The binder covers a patch of helix and loop near the C-terminus of a DUF2384 domain-containing protein from Actinomycetes. This surface mixes aliphatic side chains with charged ones, most of them acidic. The binder is a nanobody (VHH), and residues are numbered sequentially along each chain, not by an antibody scheme. All structures and effects on binding described here are computed, not measured, and may be mistaken.

Target sequence: MTNRTALESEQRPGLRAYEDSVRSTLPEVVTKLREILGVRLVAYIGNVKSTQPVATWASGQRSPGEVDADRLRLAFQIAGLLRERYSATTVQSWFKGMNPALGDIAPARVLRESDPVEVGTDLLAAAKSFAFVG

Starting nanobody: EVQLVESGGGVVQPGGSLRLSCAASGFDLKLYGMSWVRQAPGKGPEWVSSIGLASSRTLYADSVKGRFTISRDNSKNTLYLQMNSLRPEDTALYYCARPRSLGPNGRTSVSSQGTLVTVSS

Each round makes one replacement in the incumbent, the best design so far, and is judged against it. The first incumbent is the starting nanobody, which the prediction cannot place reliably on the target.

The first round makes A54→K in the binder's CDR2, and the variant ranks worse. Neither the alanine nor the lysine version has a dependable position on the target, so contacts cannot explain the difference. A54 stays.

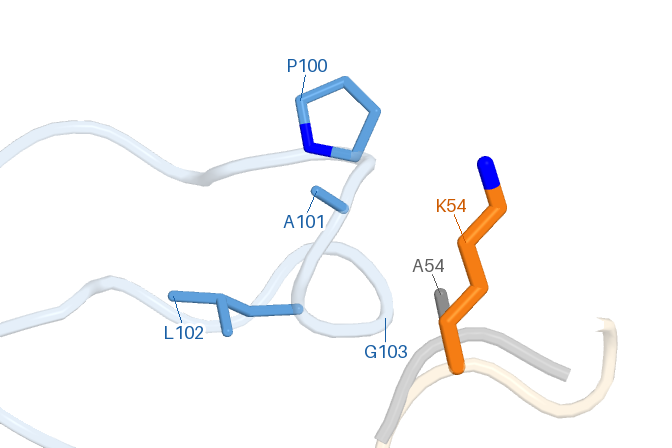
A54→K near target P100, A101, L102 and G103, with the old side chain in gray, the new one in orange and target residues in blue. Each close-up shows one of several predicted models, with close polar atoms joined by dashes; some don't hold up in repeat predictions, and the text doesn't count them.

With L31→F in CDR1, computed binding goes up sharply, and this variant becomes the incumbent. Where the leucine version has no settled placement, F31 lies against target I105, R109 and E113 and makes a backbone hydrogen bond to target S114. The broad ring plausibly anchors the loop by covering the isoleucine and the hydrocarbon stems of the two charged residues.

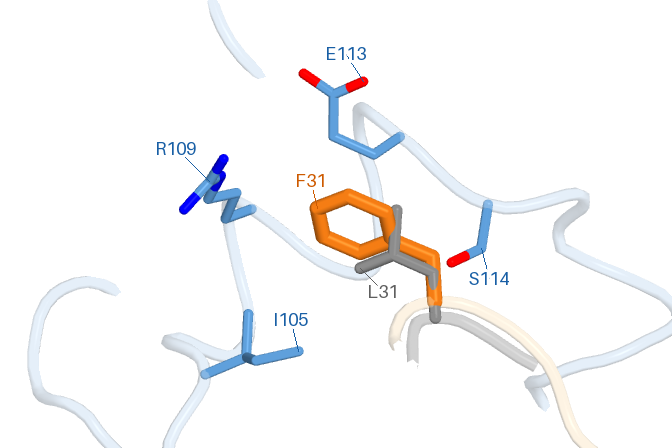
L31→F with target I105, R109, E113 and S114.

Round three, R57→S in CDR2, comes out far behind in the prediction. R57 rests against target D122 and forms a salt bridge with it, whereas the serine variant has no reliable placement. Serine has neither the reach nor the positive charge to pair with the aspartate in the same way, which probably accounts for the loss.

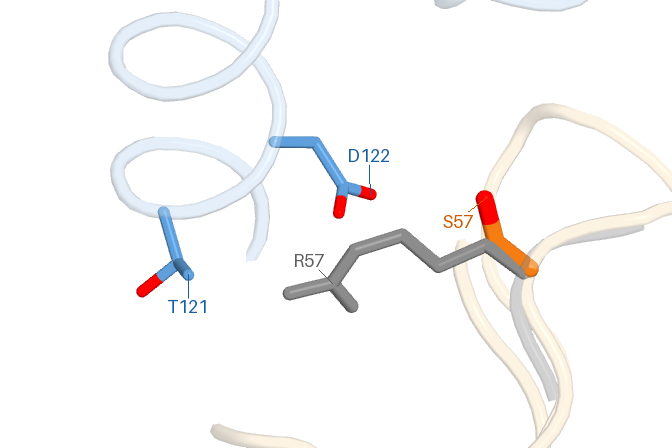
R57→S beside target T121 and D122.

At the base of CDR3, R98→Y is predicted to be severely damaging. The incumbent's R98 forms a salt bridge with target E118, and with tyrosine the arrangement of the complex becomes uncertain. Tyrosine is large and can donate a hydrogen bond, but it is neutral, suggesting that charge matters here.

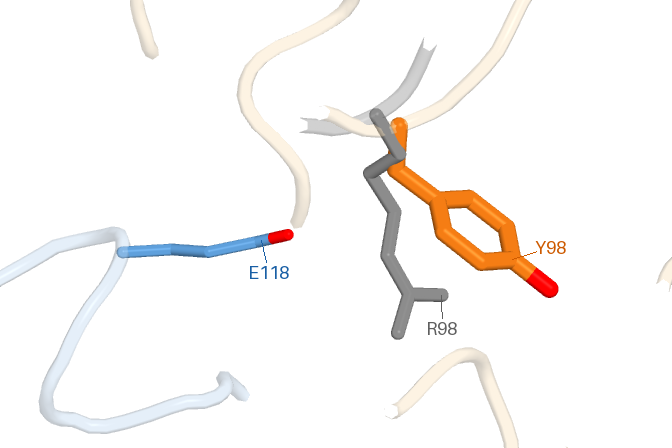
R98→Y and target E118.

The fifth round tries L102→H further along the binder's CDR3, and computed binding goes down. The leucine only grazes target D122, while the histidine makes an equally faint contact with target V117. Such marginal contacts explain little, although the greater polarity of histidine may count against it.

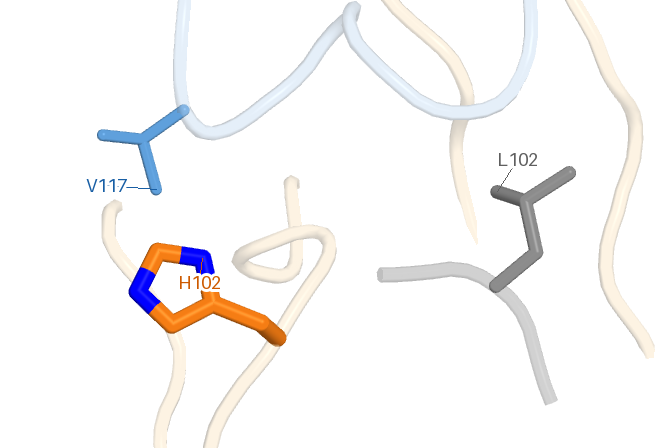
Binder L102→H with target V117, the old binder superposed on the new pose.

R100→H, in the same loop, ranks far worse. R100 lies against target V117, and the histidine variant cannot be positioned with confidence. A valine offers no charge to pair with, so the arginine may serve through its long, flexible chain, or through general attraction to the acidic patch. The shorter, mostly neutral histidine would reproduce neither well.

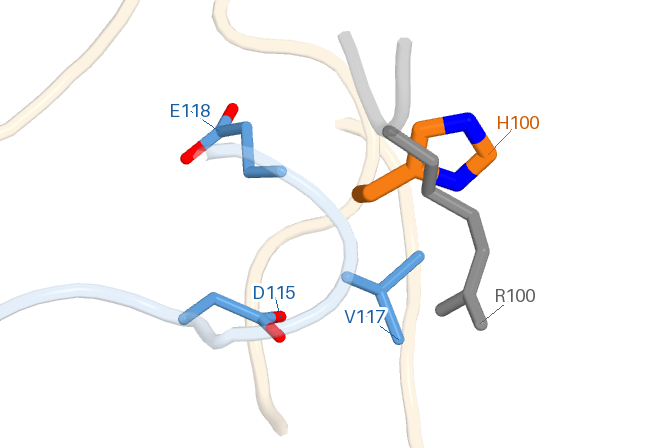
R100→H among target D115, V117 and E118.

Round seven makes L53→K in CDR2, and the variant falls far behind in the prediction. Binder L53 nestles against target L102, V110 and D122, with a backbone hydrogen bond to D122. With lysine, no clear binding mode emerges. Despite the nearby aspartate, the side chain's surroundings are largely nonpolar, and burying a charge there is likely to be costly.

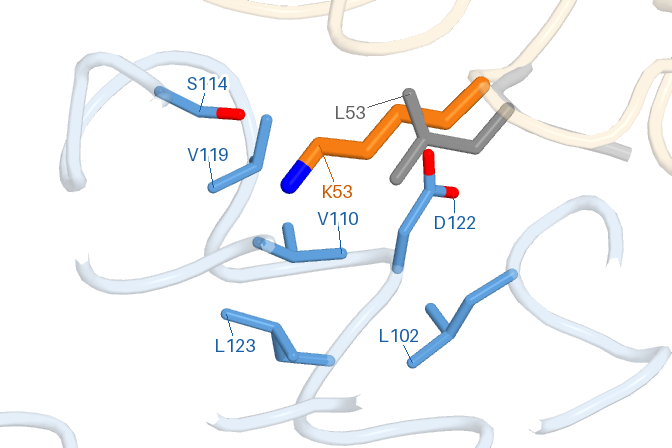
L53→K superposed on the earlier pose, with target L102, V110, S114, V119, D122 and L123.

Computed binding drops steeply with the binder replacement L102→D. The leucine's light touch on target D122 gives way to a complex with no dependable geometry. Losing so small a contact seems insufficient as a cause, and repulsion between the new carboxylate and the acidic surface is a more likely one.

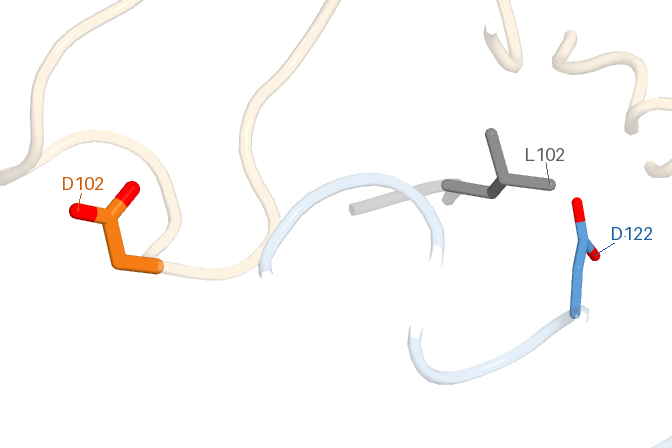
Binder L102→D superposed on the earlier pose, next to target D122.

The ninth round, F31→N, is predicted to be strongly damaging. The ring's contacts with target I105, R109 and E113 and the backbone bond to S114 have no counterpart in the asparagine variant, whose placement is unresolved. Since both leucine and the small, polar asparagine leave the complex undefined, the position appears to need a large, flat, nonpolar face.

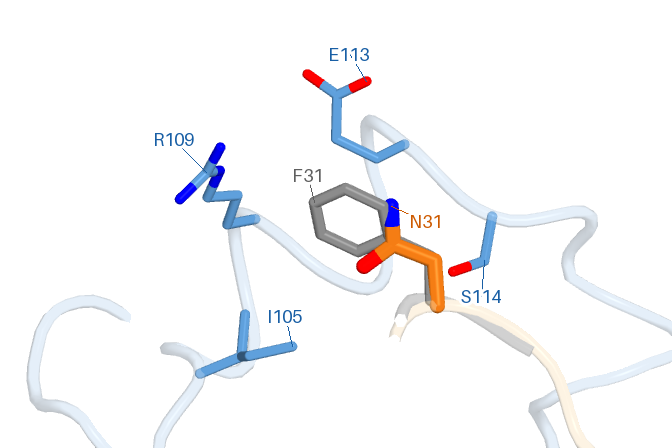
F31→N superposed on the earlier pose, with target I105, R109, E113 and S114.

L53→N ranks far below the incumbent. Leucine fits against target L102, V110 and D122, whereas asparagine, similar in size but polar, yields no trustworthy complex. Read alongside the lysine variant, this suggests that the position depends on hydrophobic packing, and that even an uncharged polar group suits it poorly.

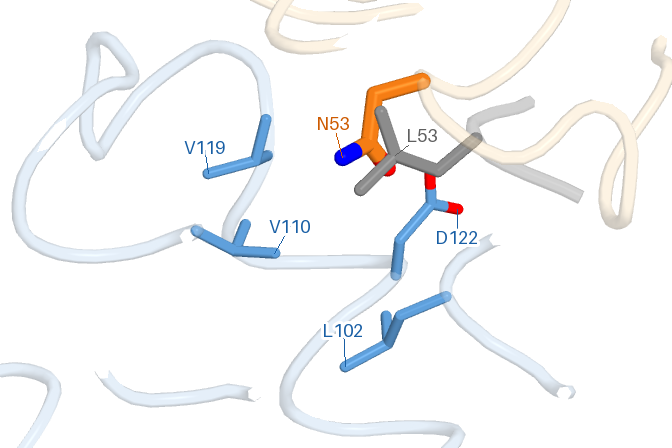
L53→N with target L102, V110, V119 and D122.

In round eleven, R98→N sends computed binding down by a wide margin. The salt bridge to target E118 is removed, and the nanobody again lacks a settled position. A large and a small neutral residue have now both fared badly here, which strengthens the inference that the ion pair matters.

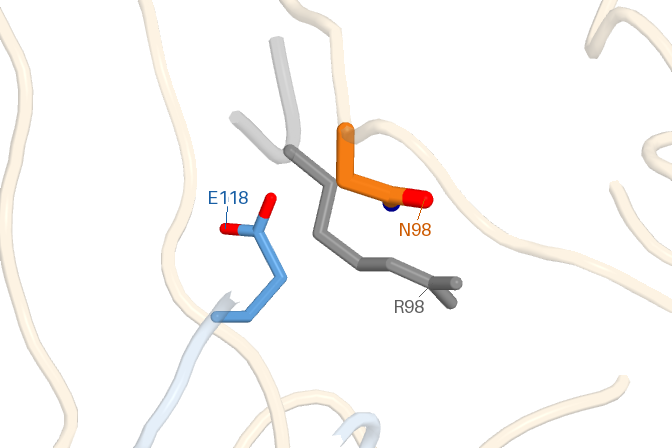
R98→N opposite target E118.

The CDR2 replacement G52→R comes out far behind in the prediction. G52 just brushes target D122, and although an arginine might in principle pair with that aspartate, the variant cannot be placed reliably. There may be no room for a long side chain, or the loop may need glycine's flexibility to present the neighbouring L53.

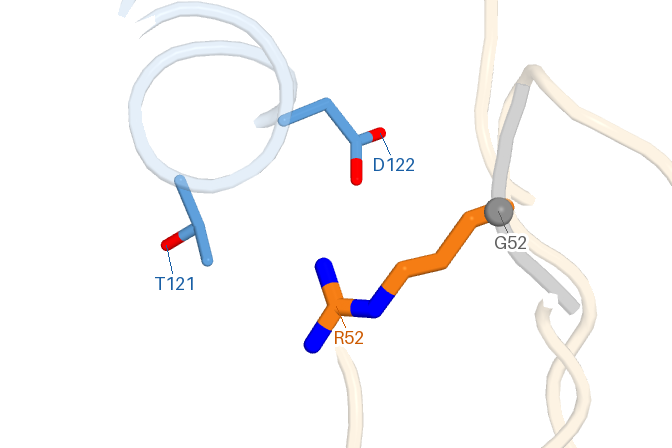
G52→R near target T121 and D122.

Round thirteen, L102→F in the binder, is predicted to be advantageous, and F102 joins F31 in the incumbent. The phenylalanine keeps a glancing contact with target D122 and adds another with T121. These are too light to explain the gain with certainty. A preference for a larger hydrophobic surface would, however, fit the whole order at this position, with phenylalanine above leucine, histidine below it and aspartate far below.

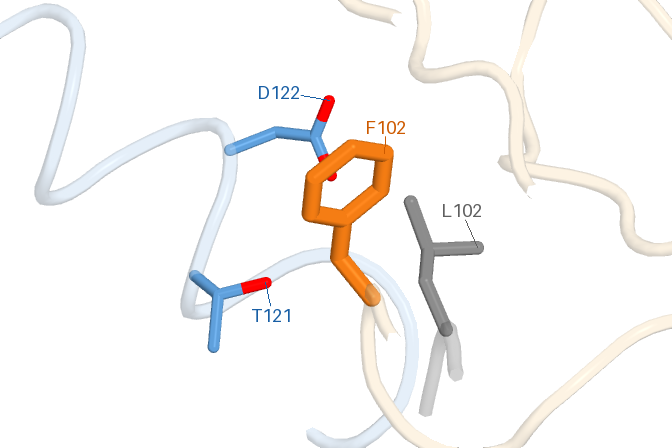
Binder L102→F alongside target T121 and D122.

In CDR1, Y32→F ranks far worse than this new incumbent. Y32 sits against target S114 and E118, while F32 retains only the contact with E118. The two side chains differ by a single hydroxyl, so that group probably secures the ring against the polar stretch of target around S114.

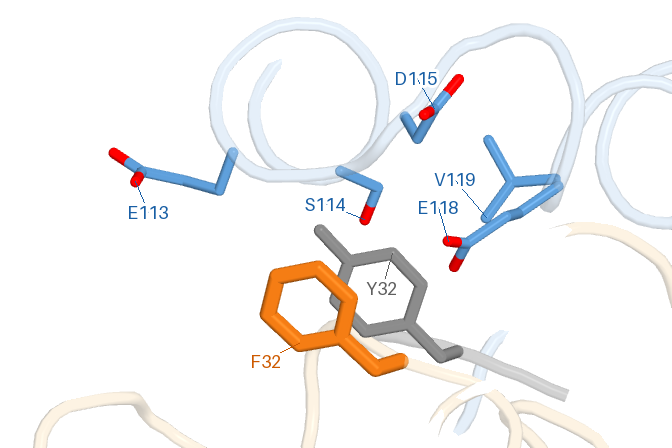
Y32→F with target E113, S114, D115, E118 and V119.

With G33→P at the adjacent position, computed binding goes up, and the replacement is carried forward. Glycine has no consistent contact with the target, whereas the proline ring rests against target E118. Proline also restricts the backbone, so the gain may come from added packing, a stiffer CDR1 or both.

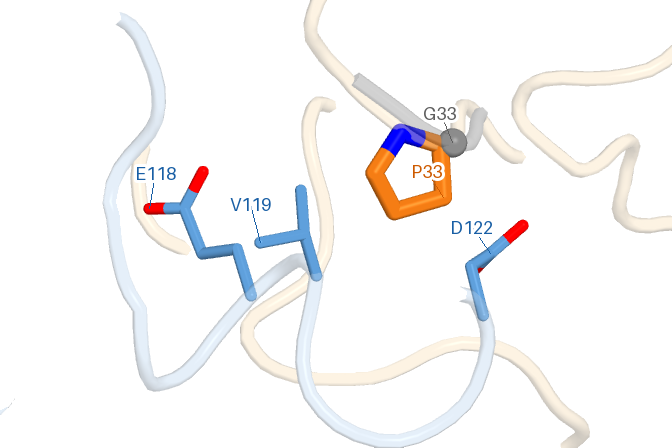
G33→P near target E118, V119 and D122.

The best design of the series carries L31→F, G33→P and L102→F. It ranks far better than the starting nanobody, and its interface is predicted with confidence.

Final nanobody: EVQLVESGGGVVQPGGSLRLSCAASGFDLKFYPMSWVRQAPGKGPEWVSSIGLASSRTLYADSVKGRFTISRDNSKNTLYLQMNSLRPEDTALYYCARPRSFGPNGRTSVSSQGTLVTVSS

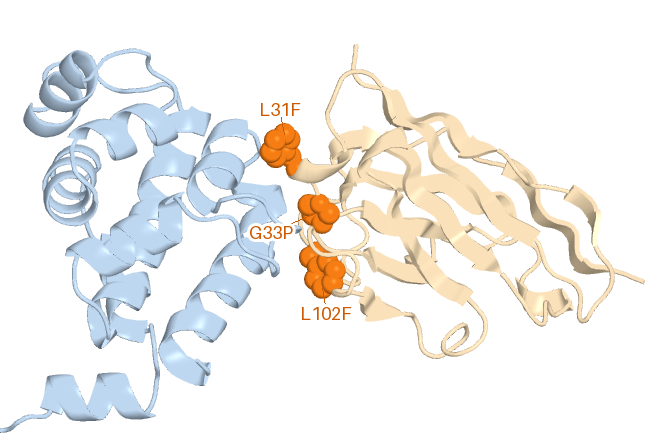
The whole final complex, with the target in pale blue, the binder in pale orange and the side chains that differ from the start as orange spheres.

Against this target, the predictions favor two hydrophobic anchors on the binder: an aromatic ring at position 31, spread over target I105, R109 and E113, and a leucine at position 53, set against target L102 and V110. Both also make backbone hydrogen bonds, to target S114 and D122 respectively. Between and beside these anchors, the predictions favor arginines at binder positions 57 and 98, paired with target D122 and E118, and another at position 100, lying on target V117.

Target E118 is a focus of the modelled interface, since binder Y32 and P33 also press against it and binder S109 hydrogen-bonds to it. Tyrosine is preferred at position 32, and in the final complex it hydrogen-bonds to the backbone of target E113, which may explain the value of its hydroxyl. At the margins, the binder does best among the variants tried with glycine at 52, phenylalanine at 102 and alanine at 54, the last touching target A101. Binder K30 contacts target I105 but sits close to the like-charged target R109, and no round tests an alternative.

The predictions argue against polar residues at either anchor, loss of any of the three arginines or of the Y32 hydroxyl, and an acidic side chain near target D122. Nor do they reward positive charge added merely because the surface is acidic, since basic residues at binder positions 52, 53 and 54 all rank worse. Charge appears to help where it has the room and reach to meet a carboxylate while leaving the nonpolar contacts intact.